A histidine, able both to hydrogen-bond and to offer a flat ring for packing, sits on a strand of the MmcQ/YjbR family DNA-binding protein from Actinomadura, among aromatic side chains, leucines and charged loops. That protein is the target here, and the binder is a nanobody.

The target sequence: MSREMVVLSRQQPDLAVLPELVASASGTDLKVGGPYVFDAQDRLLLHVREPVLVTVPGEVQRLLGLPIEEPVWWVELHAATDPAEAERIARHCADAFAAQHDGTVWSESGK

The starting nanobody: QVQLQESGGGLVQAGGSLRLSCAASGNISSDDFMGWYRQAPGKEREFVAAIDDRGMTGYADSVKGRFTISRDNAKNTVYLQMNSLKPEDTAVYYCASGMGEYWGQGTQVTVSS

Modelled complex:
Amino acid sequence: MSREMVVLSRQQPDLAVLPELVASASGTDLKVGGPYVFDAQDRLLLHVREPVLVTVPGEVQRLLGLPIEEPVWWVELHAATDPAEAERIARHCADAFAAQHDGTVWSESGK
Amino acid sequence: QVQLQESGGGLVQAGGSLRLSCAASGNISSDDFMGWYRQAPGKEREFVAAIDDRGMTGYADSVKGRFTISRDNAKNTVYLQMNSLKPEDTAVYYCASGMGEYWGQGTQVTVSS
């Protein structure tokens, strides 16, 4: 089971920064391999999907209920629900992606 | 509902190779990522490799350079090519979808010294 977050940004996200974002996330040793983040026990915590430019007017409102004007970059982050730390790491990464790219975070919980 | 079926396990001597297959069926989105895990007797299940819908891969450190994951989207099948096998690779190998929401039954890989 996983928890979804979406980063919506005006600037194209650069996934190459993921290792730096993960290193800043907590005091724990995390591993990054491409779009995947693991803990020290090799548990898969986070999968980051390829950024997609959404161009269809109204699509973000339809899908997420957010009044964001297209075009907009869309990045999905899928976090494991166990261990619970995975969601915290995913939220950190999503917030950091948004901050670097003038964006907004949506999550299933709405927080 | 996703159904996963592994095949290709067996007995092989150290230094040898095997190719595992995982056929996926059911309500599969084209966006699913797939992975392989393994479990040796008396140990916890551990991550081996994953591949997402655009072909991006990730590997556990213990298998990097020896194992290769690949995907045939037309057949909804994921493969694990295992080269330079070691006795330490002996385990039941499980195919999984997503973060382990769906699992196959497993296929035994035994590497003799």

Every structure and every shift in binding described below is a computer prediction, with no experiment behind it. Residues are numbered sequentially along each chain, without an antibody numbering scheme. Each mutant is built on the running best, initially the starting nanobody, and compared with it.

The first mutant pairs p.Ala50Tyr with p.Asp52Leu in the binder's CDR2 loop, and is predicted to bind worse. It adds an aromatic ring and trades a charge for a hydrophobic side chain. Neither it nor the starting design can be placed reliably on the target, so contacts offer no explanation. The start remains the running best.

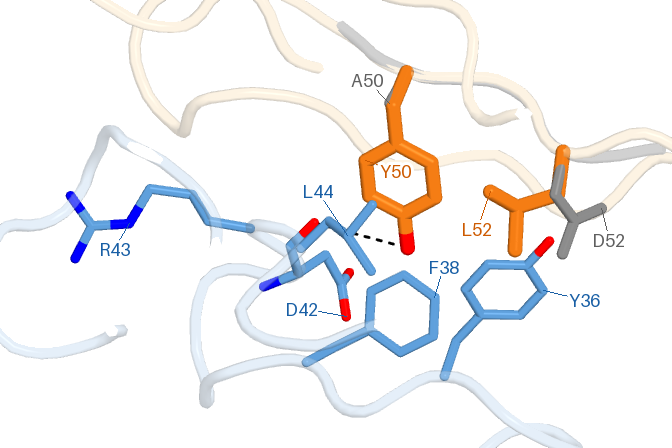
The changes p.Ala50Tyr and p.Asp52Leu near target Tyr36, Phe38 and Leu44, with the old binder laid onto the new pose (old side chains gray, new ones orange, target residues blue). The close-ups each come from a single predicted structure, whose polar contacts are dashed; the description keeps to bonds found in a majority of the models.

Next come p.Phe33Asn in CDR1, p.Arg54Tyr in CDR2 and p.Gly100Asn in CDR3, which together are predicted to strengthen binding. A defined binding position now emerges. Binder Asn33 rests against target Tyr36 and hydrogen-bonds to it, binder Tyr54 lies against target Glu50, and binder Asn100 makes a backbone hydrogen bond to target Thr81. Each loop has a foothold, so no single change can take the credit. All three are carried forward.

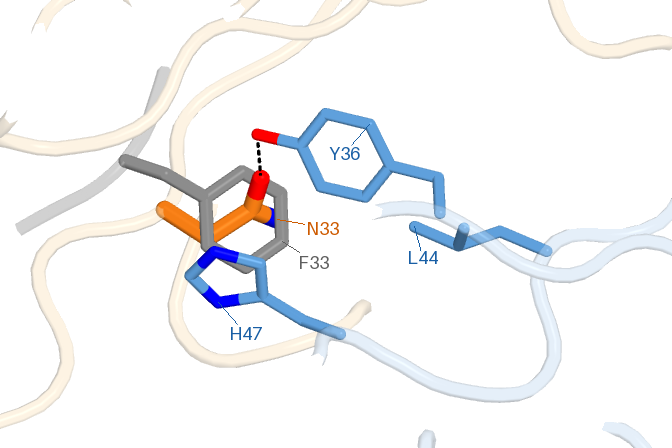
The change p.Phe33Asn beside target Tyr36, Leu44 and His47.

The CDR3 pair p.Met99Glu and p.Asn100Gly is disfavored by the calculation. In the running best, binder Met99 nestles among target Leu44, Leu46, His47, His78, Ala79 and Ala80, and its backbone bonds to that of target Thr81. The mutant has no dependable placement and is dropped. Burying a charge in this largely nonpolar patch is probably costly, and glycine may also loosen the loop.

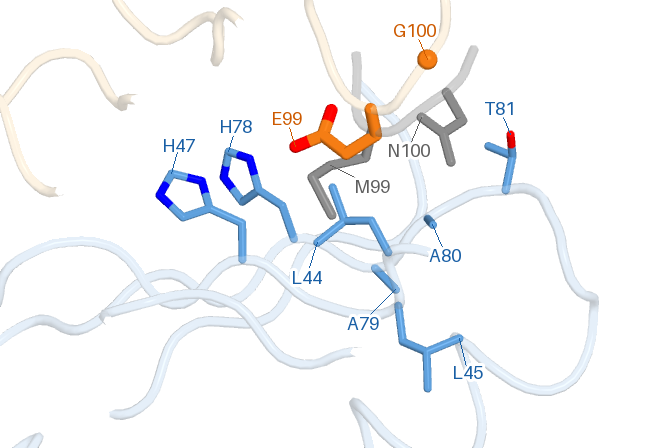
The changes p.Met99Glu and p.Asn100Gly among target Leu44, His47, His78 and Thr81.

With p.Ala50Phe, p.Asp52Met and p.Met99Val, predicted binding is much weaker. Beforehand, the binder's small Ala50 fits against target Tyr36, while its Asp52 hydrogen-bonds to target His47 and makes a backbone bond to Tyr36. Afterward, the binder's position is uncertain. Phenylalanine may crowd the tyrosine, methionine lacks aspartate's carboxylate, and valine may be too short for the nonpolar patch. None is kept.

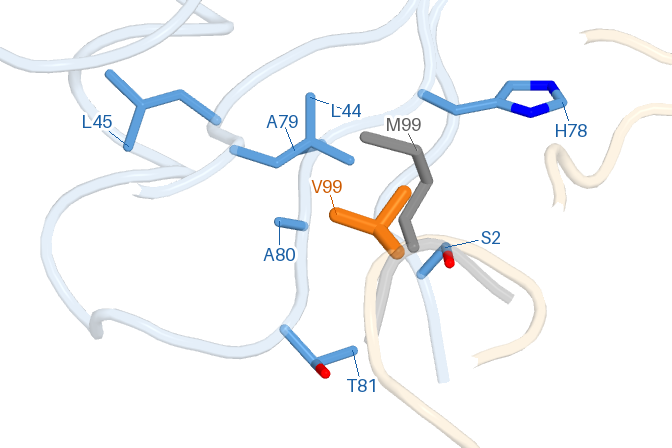
The change p.Met99Val, laid onto the earlier design's pose, near target Leu44, His78 and Ala80.

Combining p.Asn33Phe with p.Met99Leu is predicted to destabilize the complex. Again no reliable arrangement emerges, and the running best stands. Phenylalanine cannot reproduce the asparagine's hydrogen bond to target Tyr36, and branched leucine may fit less well than flexible methionine, although either change alone could be responsible.

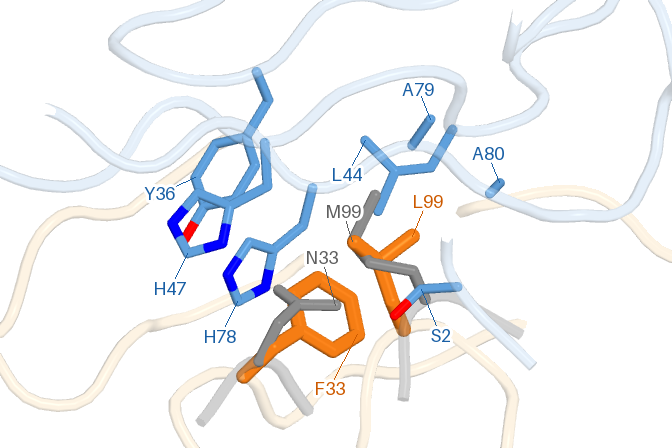
The changes p.Asn33Phe and p.Met99Leu with target Tyr36, Leu44, His47 and His78.

The mutant carrying p.Asp53Gln and p.Asn100Asp is predicted to bind better. Binder position 53 gives up a salt bridge and now only grazes target Arg49, which pairs with binder Asp31. Where the asparagine made just a backbone bond, binder Asp100 settles against target Ala80 and Thr81, hydrogen-bonding to Thr81 and to the backbones of Thr81 and Asp82. A carboxylate is a good partner for backbone amides, which may explain the gain.

Elsewhere, binder Asp61 gains a backbone hydrogen bond to target Asp42, and binder Met99 loses its bond to target Thr81. This mutant becomes the running best.

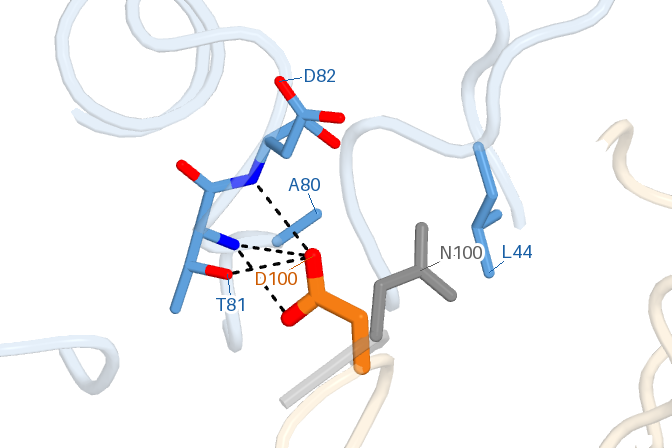
The change p.Asn100Asp beside target Ala80, Thr81 and Asp82.

Together, p.Tyr54Arg, p.Met99Glu and p.Asp100Gly are strongly disfavored by the calculation. Binder Arg54 stays against target Glu50 and adds a hydrogen bond to the backbone of target Val48. Binder Glu99 bonds to target His47 and the Thr81 backbone, but loses touch with target Leu44 and Leu46, while binder Gly100 hardly reaches Thr81. The new bonds apparently cannot repay the lost hydrophobic packing and aspartate network, and the mutant is discarded.

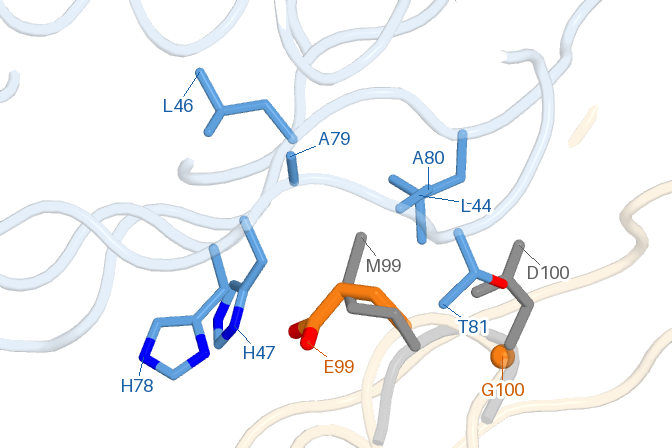
The changes p.Met99Glu and p.Asp100Gly with target Leu44, Leu46, His47 and Thr81.

In CDR2, p.Met56His and p.Thr57Ile are predicted to stabilize the complex. Binder His56 leans on target Pro35, as the methionine did. Binder Ile57 only brushes target Tyr36, whereas the threonine skimmed the stretch from target Gly33 to Tyr36. The salt bridge between binder Asp31 and target Arg49 disappears. These contacts do not explain the improvement, but both changes join the running best.

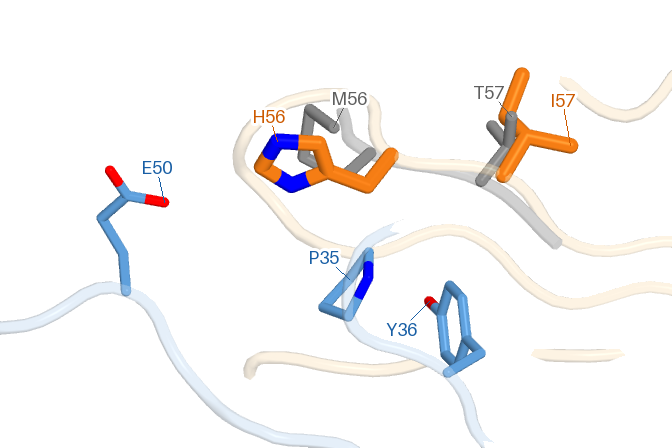
The changes p.Met56His and p.Thr57Ile near target Pro35 and Tyr36.

A mutant with p.Asn33Pro, p.Ile51Thr and p.Gln53Thr is predicted to bind far worse. Binder Pro33 still touches target His47 but loses both the packing and the hydrogen bond with target Tyr36. Binder position 51 also loses its backbone bond to that tyrosine, and position 53 has no lasting contact before or after. A new backbone bond from binder His56 to Tyr36 seems too little to repair the grip, and the changes are set aside.

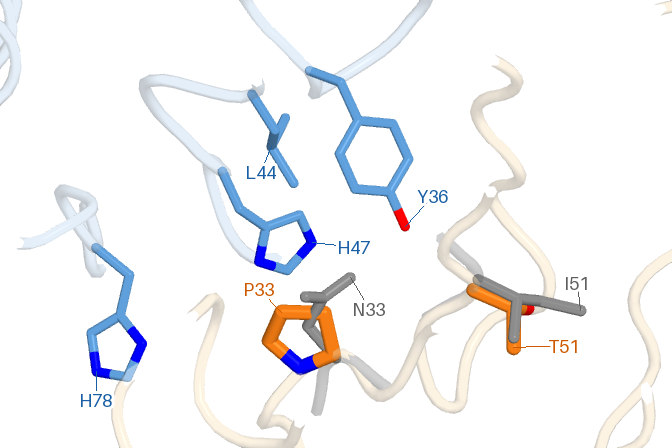
The changes p.Asn33Pro and p.Ile51Thr near target Tyr36 and His47.

The changes p.Asp32Pro and p.Gln53Asp leave predicted binding about the same. Binder Asp32 lies against target His47 and Arg49 and forms a salt bridge with the arginine, whereas proline retains only the packing with Arg49. Meanwhile, binder Asp53 forms its own bridge to that arginine. One acid plausibly stands in for the other, suggesting that either loop can supply the charge. The running best stays as it is.

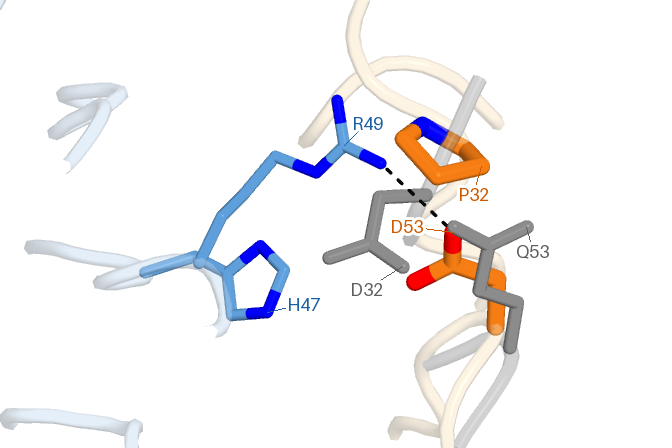
The changes p.Asp32Pro and p.Gln53Asp with target His47 and Arg49.

Pairing p.Ile57Phe with p.Asp100Gly is predicted to weaken binding. Despite its size, binder Phe57 only skims target Gly33 through Tyr36. In the running best, binder Asp100 holds the target's Ala80 to Asp82 loop and also forms a salt bridge with target Arg3, while glycine manages just a backbone bond to target Thr81. That loss is the likelier cause, even though binder Met99 regains its own bond to Thr81. Neither change is retained.

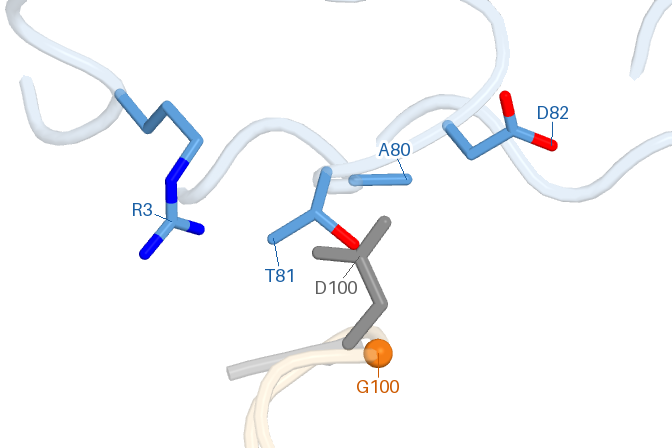
The change p.Asp100Gly near target Arg3, Ala80, Thr81 and Asp82.

For p.Asp32Pro with p.Asp100Asn, predicted binding is far weaker. The proline again removes a salt bridge to target Arg49, this time with no replacement acid. Binder Asn100 is nearly the shape of aspartate but neutral, and it trades the bridge to target Arg3 and the loop network for a backbone bond to target Thr81. Losing both charge pairs probably accounts for the drop, and the running best holds.

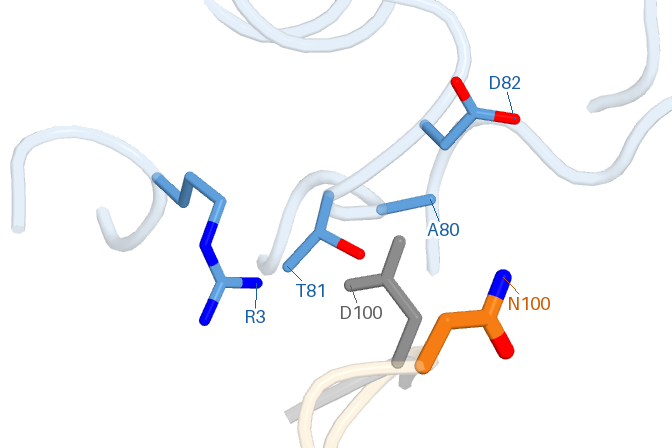
The change p.Asp100Asn with target Arg3, Thr81 and Asp82.

The aromatic pair p.His56Tyr and p.Ile57Trp is disfavored by the calculation. Binder Tyr56 sits against target Pro35 just as histidine does, and binder Trp57 makes only glancing contact with target Gly33 through Tyr36. The larger rings find no firm new partner, though the contacts do not show why they do worse. Both are left behind.

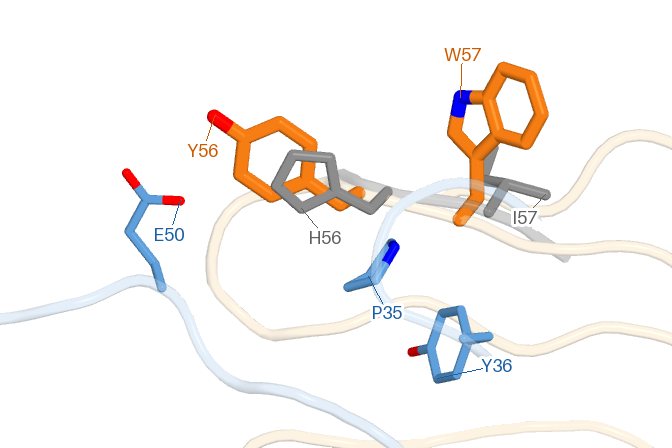
The changes p.His56Tyr and p.Ile57Trp beside target Pro35 and Tyr36.

Introducing p.Ser29Phe and p.Asp100Asn is predicted to destabilize the complex greatly. Binder position 29 has no persistent contact as either residue, while the asparagine again gives up target Arg3 and most of the hold on the target's Thr81 loop. Binder Asn33 and Asp61 also stop resting against target His47 and Asp42, respectively. This points again to the charge at position 100, although an indirect effect of the phenylalanine cannot be excluded. The mutant is not kept.

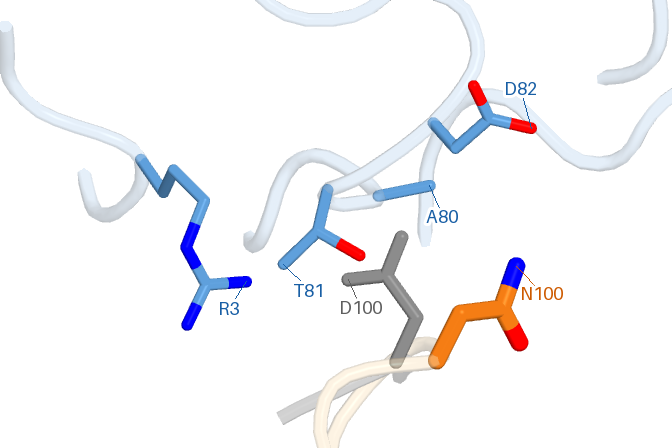
The change p.Asp100Asn among target Arg3, Ala80, Thr81 and Asp82.

In CDR1, p.Ser30Pro and p.Asn33Arg are predicted to weaken binding sharply. Binder Arg33 stretches across target Tyr36, Leu44 and His47 but lacks the asparagine's hydrogen bond, and a backbone bond to Tyr36 shifts from binder Ile51 to His56. A short polar side chain seems to suit this spot better than a long one. Binder position 30 makes no regular contact either way, though proline could reshape the loop. The running best is unchanged.

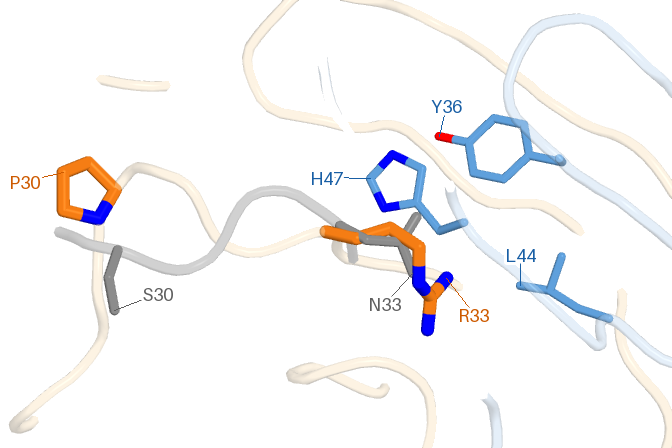
The changes p.Ser30Pro and p.Asn33Arg with target Tyr36, Leu44 and His47.

The mutant combining p.Asp32Gly, p.Asn33Ile and p.Gly58Glu is predicted to bind worse. Glycine abandons target His47 and Arg49, and isoleucine keeps His47 but lets go of target Tyr36. Binder Ile51 loses its bond to that tyrosine, and binder Asp61 its links to target Lys31 and Asp42. In return, binder Glu58 presses against target Gly33, Tyr36 and Phe38, and binder Gln53 and His56 hydrogen-bond to target Arg49 and Tyr36, respectively. The gains apparently fall short of the losses.

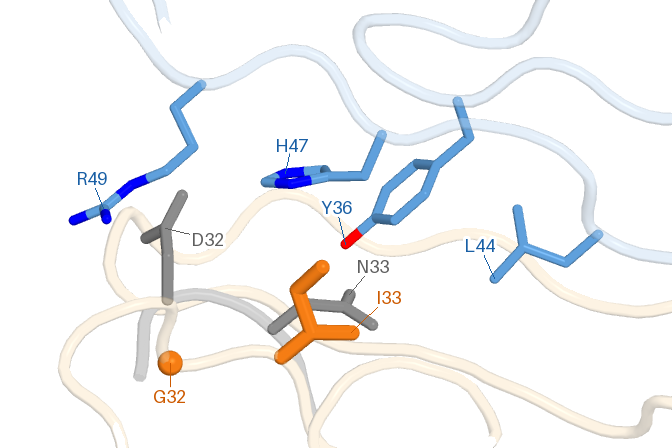
The changes p.Asp32Gly and p.Asn33Ile near target Tyr36, His47 and Arg49.

The best design overall is therefore the one completed by p.Met56His and p.Thr57Ile. Relative to the start, it also carries p.Phe33Asn, p.Asp53Gln, p.Arg54Tyr and p.Gly100Asp. It is predicted to bind far better than the starting nanobody, with a confidently modelled interface.

Its sequence: QVQLQESGGGLVQAGGSLRLSCAASGNISSDDNMGWYRQAPGKEREFVAAIDQYGHIGYADSVKGRFTISRDNAKNTVYLQMNSLKPEDTAVYYCASGMDEYWGQGTQVTVSS

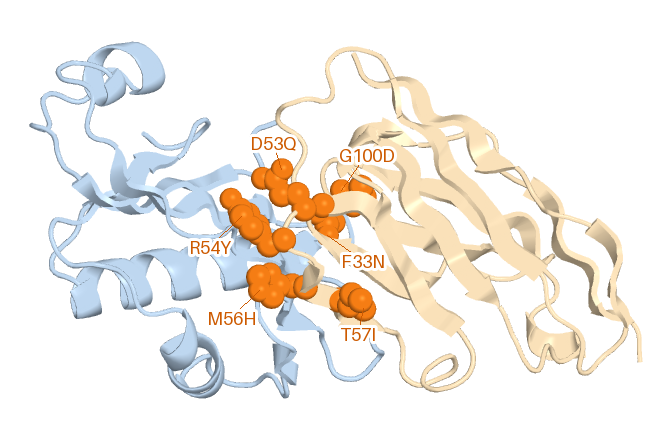
The whole final complex, with the target pale blue, the binder pale orange and the side chains that differ from the start as orange spheres.

Against this target, the predictions favor a CDR3 with a flexible hydrophobic residue beside an acid. Binder Met99 covers the patch around target Leu44, Leu46 and His47, while binder Asp100 engages the target's Thr81 loop and, along with binder Glu101, target Arg3. They also favor compact side chains and hydrogen bonds around target Tyr36 and His47, supplied by binder Asn33, Ala50, Asp52 and the backbone of Ile51, plus an acid at binder position 32 or 53 for target Arg49. Binder Tyr54 and His56 rest their rings on target Glu50 and Pro35. The framework takes part too, with its Phe47 against target Phe38 and Leu44 and its Asp61 paired with target Lys31.

The predictions argue against removing the binder's charge at 100, putting a charged or branched residue at 99, giving up the hydrogen bond at 33, or adding aromatic bulk at 50 or 57. Because every mutant combines changes, each of these preferences is an inference from recurring patterns.